Substitutions in a minibinder against a bacterial phosphoesterase

The target is a bacterial phosphoesterase, or possibly one domain of it.

Target sequence: MRIAVISDTHDRLPGHVSAAIADADEIWHLGDVCMPSILDTLQVLGPKLRVVRGNCDECAAWPLTLDFELAGHRFHLEHIPSRVAPKGSDFFLHGHTHVPRDETIHGVRFLNPGCITRPNRGAPASYAWLRLKEKLAVEWELVRV

Starting binder sequence: MTEEEFEEMEERDNEIATALGESLMKGGELEDAEKILKFIIKRAKKMPNEKLRRKRLRVLRRLLRRVRRRMRAR

Computed backbone of the complex, before any changes:
């Protein structure tokens, strides 16, 4: 199972990114969609879409957090990271900082795909692939835009 | 969801797909447009509602032909 993970799109979603992620099994947007038409584009691509609300998002239909189990792993999605993940989480996926992140703190892997349009602190513009196999190690691949 | 609601949602999705394809063509991103449309068509073939599936495929295939025509004209 391959999941495209994007965050902090703000201004636009580049066509080559849309083309690259169109074959994903799922697309996760970790917030700051900002322009709702970006979500319409992602829905038309066809993969199952999960979205959490970020700072610039006003859509009440988008939840602030998502918690679910997929392929034997517990995922927590939330735009602004906290220092401590919800009890029982294996992964904490977030955005907000516009900087990629992959670090494990107290047994929870914190992941940020970076920002596609406006990276911070000299980071490259990026998104990520998450690969899931039942009860196996989760693979995280950062892709420079 | 009512049949009318399904048809309205499908028409909106067709409009968005058309606008996306036209935007990519206008920007000269023809290879990206072809790739996106091929994936959308592949998924549309699996739609359970035959009437909506036929309508959506007709729109998408017409758009893909326009993209391919422009690619040949370069």
């Amino acid at each position: 199972m391959r999941i495209a993970v994007i965050s902090d799109t703000h201004d636009r979603l580049p066509g080559h990114v849309s083309a690259a992620i169109a074959d994903a099994d799922e697309i996760w947007h970790l917030g700051d969609v900002c322009m709702p038409s970006i979500l319409d584009t992602l829905q038309v691509l066809g993969p199952k879409l999960r979205v959490v609300r970020g700072n610039c998002d006003e859509c009440a239909a988008w939840p602030l957090t998502l918690d679910f189990e997929l392929a034997g792993h517990r995922f927590h999605l939330e735009h602004i990271p906290s220092r401590v993940a919800p009890k029982g989480s294996d992964f904490f996926l977030h955005g907000h900082t516009h900087v990629p992140r992959d670090e494990t703190i107290h047994g929870v892997r914190f992941l940020n795909p970076g920002c596609i349009t406006r990276p911070n602190r000299g980071a490259p513009a990026s998104y990520a692939w998450l690969r899931l196999k039942e009860k196996l190690a989760v693979e995280w691949e950062l892709v420079r835009v | 969801m009512t049949e009318e609601e399904f048809e309205e949602m499908e028409e909106r999705d067709n409009e968005i797909a058309t606008a996306l394809g036209e935007s990519l063509m206008k920007g000269g991103e023809l290879e990206d447009a072809e790739k996106i449309l091929k994936f959308i068509i592949k998924r549309a073939k699996k739609m359970p509602n035959e009437k909506l599936r036929r309508k959506r495929l007709r729109v998408l295939r017409r758009l893909l032909r326009r993209v391919r025509r422009r690619m040949r004209a370069r």

All structures and binding effects described here are predicted by computation, and none has been measured.

Problem: What happens when the starting binder takes I to V at position 40, in helix 2?

Solution: The variant ranks worse, so the starting design remains the current lead. Binder I40 rests against the target's L45, while the valine version cannot be placed reliably on the target. Valine is one carbon smaller and may fall short of this hydrophobic partner.

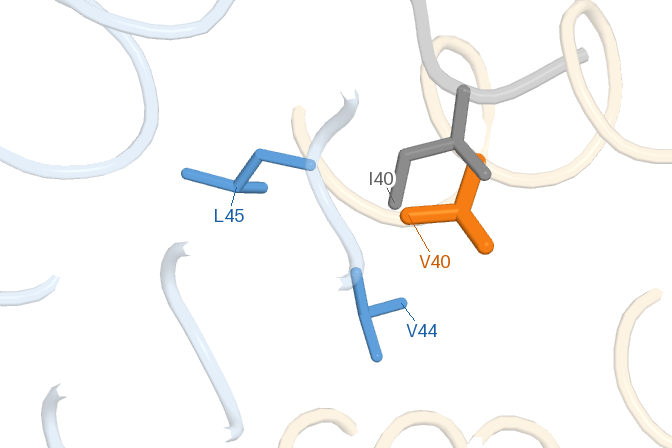
I to V at position 40 near target V44 and L45, with the old side chain gray, the new one orange and target residues blue. Each close-up shows one of several predicted models, with close polar atoms joined by dashes; the text counts only contacts that most of the models share.

Problem: How does R to A at position 43, also in helix 2, fare?

Solution: It ranks worse. Binder R43 hydrogen bonds to the backbone of target A22, A24 and L45 and lies against G46 and P47. Alanine's methyl group can make none of those bonds, which probably explains why no dependable binding mode is predicted.

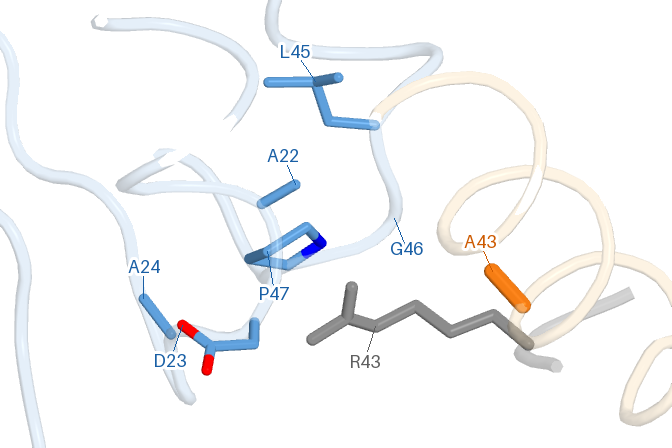
R to A at position 43, with target A22 to A24 and L45 to P47.

Problem: What does R to H at position 56, in helix 3, do?

Solution: This step ranks worse. Binder R56 only grazes target V44, yet with histidine the binder's placement becomes uncertain. So faint a contact does not readily explain the result.

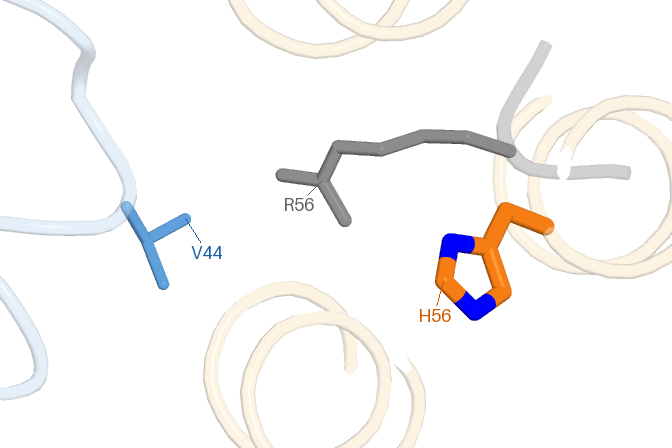
R to H at position 56, beside target V44.

Problem: What follows from D to S at position 32, in helix 2?

Solution: The design ranks far better and becomes the current lead. Binder D32 sits against target G15, H16 and A19. Serine keeps the G15 contact and hydrogen bonds to the H16 backbone, while E29, in a binder loop, gains a hydrogen bond to the backbone of target G15. A small, neutral hydroxyl side chain plausibly approaches this helix more easily than a carboxylate, which is costly to strip of water.

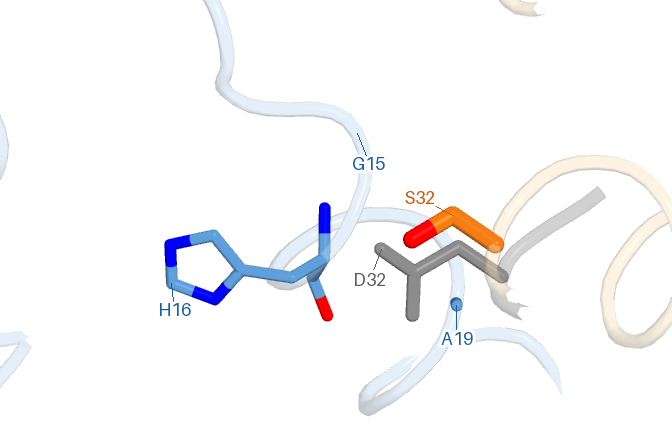
D to S at position 32, with target G15, H16 and A19.

Problem: How do I to R at position 36, in helix 2, and R to A at position 56 work together?

Solution: The pair ranks far worse and is dropped. Binder I36 nestles among target S18, A19 and L45, whereas R56 has no consistent partner in the current lead. The variant yields no convincing complex. Putting a charge into a largely nonpolar spot is a likely cause, though this step cannot separate the two substitutions.

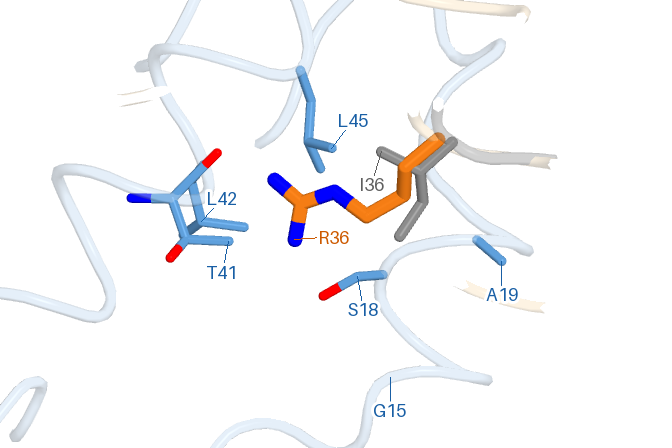
I to R at position 36, laid onto the earlier design's pose, near target residues including S18, A19 and L45.

Problem: What is the effect of F to I at position 39, in helix 2?

Solution: Isoleucine ranks better and is carried forward along with S32. Both side chains lie against target A22 and D23, so the contacts alone do not explain the gain. A compact aliphatic group may simply fit this helix-to-loop junction more comfortably than a ring.

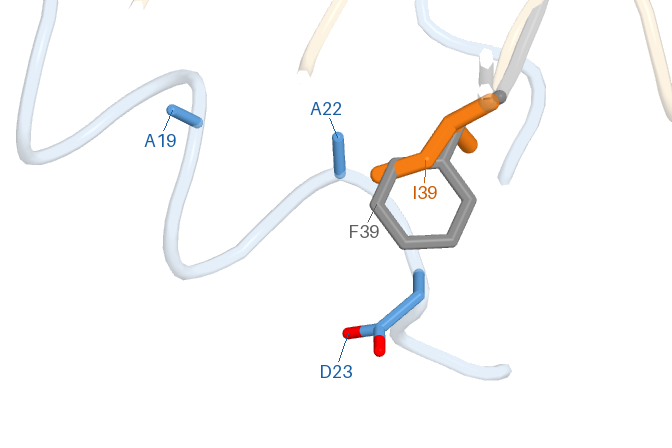
F to I at position 39, with target A19, A22 and D23.

Problem: What comes of E to K at position 15, in helix 1, with R to K at position 58, in helix 3?

Solution: The ranking is about the same, and the current lead stays. Neither binder position holds a lasting contact with the target before or after, which may be why even the charge reversal at 15 is tolerated.

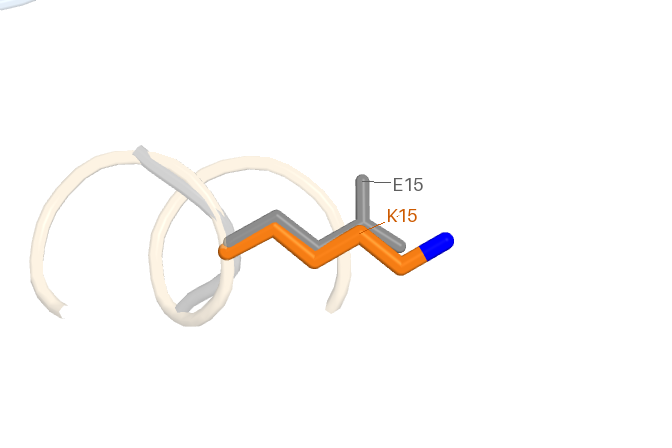
E to K at position 15, with no target residue near enough to draw.

Problem: How does the binder respond to L to R at position 24, in helix 1?

Solution: It ranks far worse. Binder L24 just brushes target G15, and the arginine variant has no trustworthy docked position. That light contact hardly accounts for so large a drop, although a long, charged side chain might disturb the binder's own packing or its approach to G15.

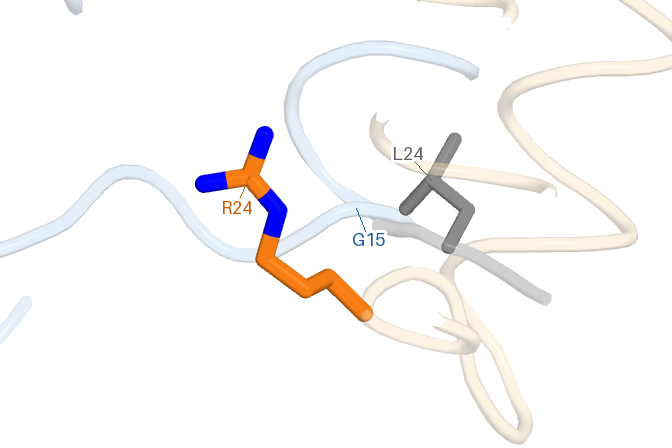
L to R at position 24, superimposed on the earlier design's pose, beside target G15.

Problem: Where does R to L at position 43 leave the design?

Solution: Leucine ranks far worse. Arginine's hydrogen bonds to the backbone of target A22, A24 and L45 disappear, leaving only glancing contacts with V44, L45 and G46. Binder I40 also loses its packing against target V44 and L45. Taken with the alanine result, this suggests that the site needs arginine's reach and hydrogen bond donors, and that these help seat the neighbouring residues.

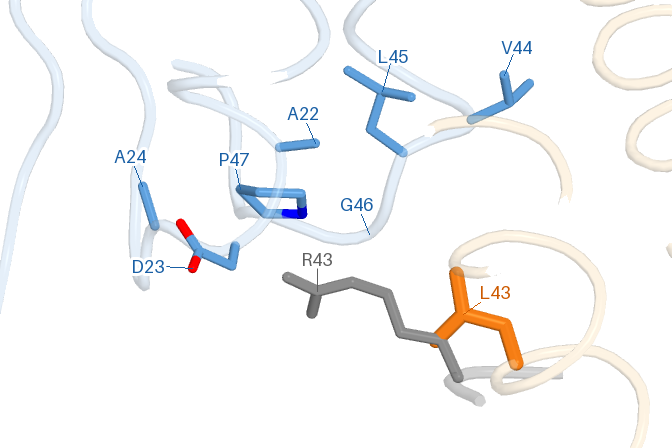
R to L at position 43, with target A22 to A24 and V44 to P47.

Problem: What happens with D to K at position 13, in helix 1, plus K to H at position 35, in helix 2?

Solution: Together they rank about the same, and neither is kept. Binder D13 leans on target V44, which lysine scarcely meets. Binder H35 retains K35's contact with target A19 and adds a hydrogen bond to its backbone, but binder S32 loses its bond to target H16. The gains and losses may cancel.

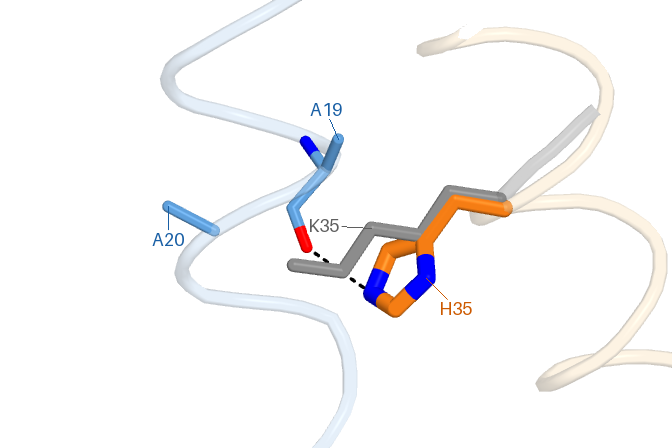
K to H at position 35, beside target A19 and A20.

Problem: How does D to M at position 13 compare?

Solution: This substitution ranks better and joins the current lead. Where aspartate meets only target V44, methionine lies along both Q43 and V44. A flexible, uncharged side chain probably covers the hydrophobic valine better than one carrying a charge.

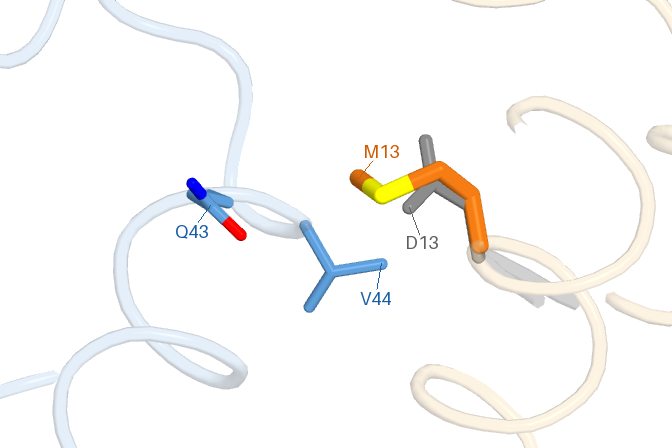
D to M at position 13, with target Q43 and V44.

Problem: What does E to Q at position 10, in helix 1, bring?

Solution: The two designs rank roughly level, so E10 stays. Neither side chain engages the target consistently, and removing this charge appears to matter little.

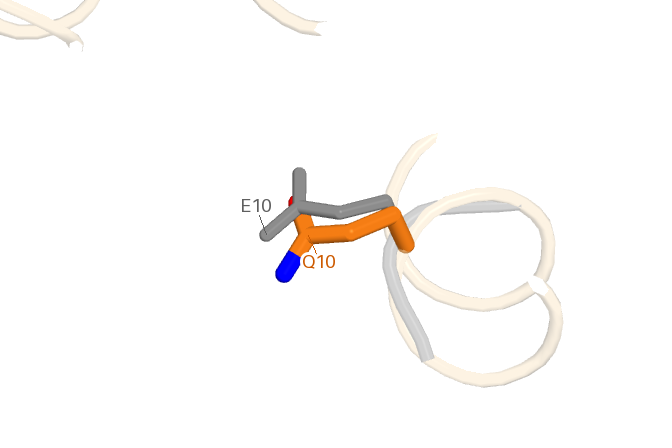
E to Q at position 10, with no target residue within drawing distance.

Problem: What results from I to F at position 40?

Solution: The variant ranks far worse. Phenylalanine still meets target L45, as isoleucine does, but contacts shift elsewhere. Binder A17 and L24 now press on target V44 and G15 respectively, while binder L20 loses target T41, and both E29's hydrogen bond and S32's packing with target G15 vanish. The bulky ring may tilt the binder out of register. Since valine also ranks worse, this position seems sensitive to size in both directions.

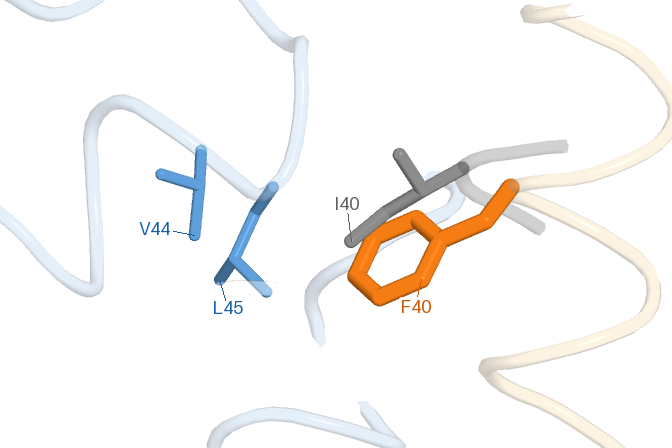
I to F at position 40, with target V44 and L45.

Problem: How do I to K at position 40 and R to Y at position 43 fare as a pair?

Solution: They rank far worse. The current lead has I40 against target L45 and R43 bonded to the target backbone, while the variant settles into no reliable arrangement. Lysine brings charge to a hydrophobic contact, and tyrosine cannot reproduce arginine's set of donors, so either or both could be responsible.

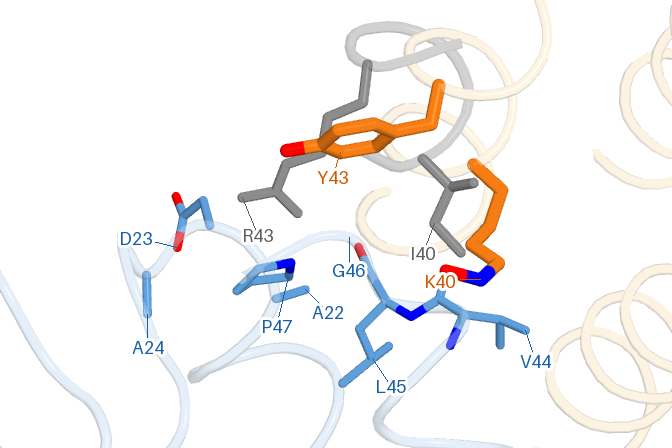
I to K at position 40 and R to Y at position 43, with target A22 to A24 and V44 to P47.

Problem: What about A to Y at position 17, in helix 1, combined with S to M at position 32?

Solution: This step ranks far worse. Binder A17 lightly touches target V44, and S32 fits against target G15 while bonding to the H16 backbone. With both enlarged, the predicted complex is too uncertain to interpret. Crowding at either position is plausible, as is the loss of serine's hydroxyl.

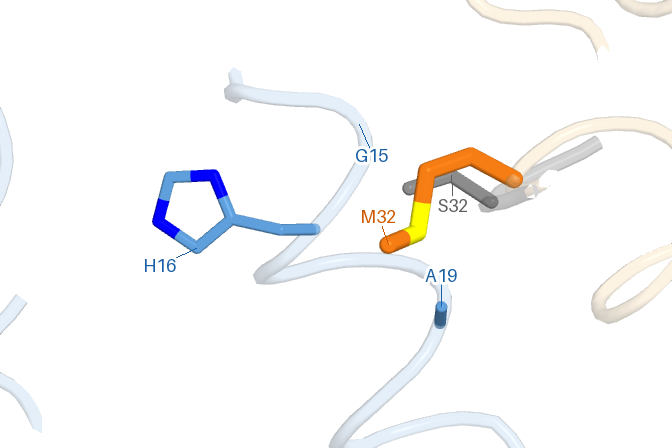
S to M at position 32, with target G15, H16 and A19.

Problem: What is the effect of E to R at position 8, in helix 1, together with L to A at position 52, in helix 3?

Solution: The combination ranks better, and both substitutions are kept. Neither position makes a persistent target contact before or after, and binder I36 loses its contact with target L45. The contacts therefore leave the gain unexplained, and neither substitution can be credited alone.

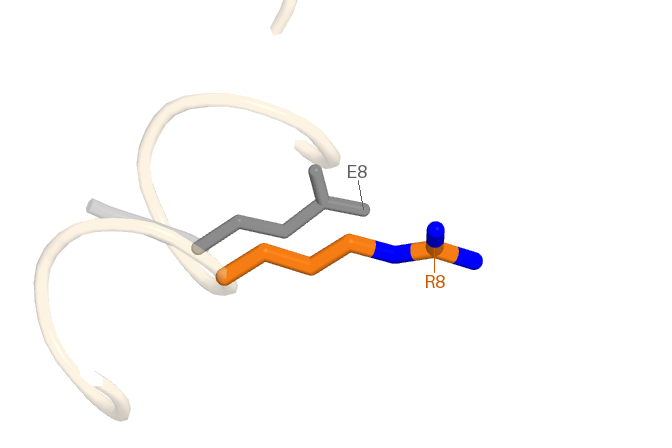
E to R at position 8, with no target residue close enough to show.

The best design overall carries R8, M13, S32, I39 and A52 in place of the original residues. It ranks far better than the start, and its interface is predicted with confidence.

Final binder sequence: MTEEEFERMEERMNEIATALGESLMKGGELESAEKILKIIIKRAKKMPNEKARRKRLRVLRRLLRRVRRRMRAR

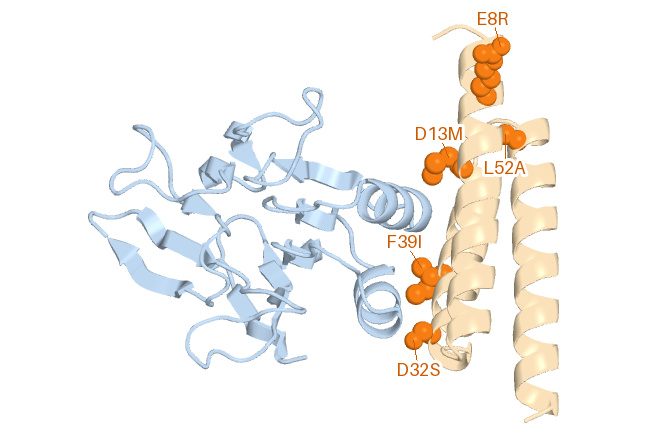
The whole final complex, with the target pale blue, the binder pale orange and side chains that differ from the start as orange spheres.

Against this target, the predictions favor a binder that combines hydrogen bonds to exposed backbone with closely fitted nonpolar packing. On helix 2, that means arginine at 43 to reach the backbone of target A22, A24 and L45, and a small, neutral serine at 32 to bond to target H16, with the binder's loop residue E29 bonding to target G15. Between them, isoleucine suits position 36 against target S18 and A19, position 39 against A22 and D23, and position 40 against L45, while binder K35 rests on target A19.

On helix 1, the predictions favor methionine at 13, covering target Q43 and V44. Binder R12 forms a salt bridge with target D40, I16 meets target D40 and V44, and L20 meets target T41, although no step tests alternatives at those positions.

The predictions disfavor replacing binder R43, making I40 smaller or bulkier, and introducing arginine at 24 or histidine at 56. Charge at 36 or 40 and bulk at 17 or 32 also look unfavorable, though that evidence comes only from paired substitutions.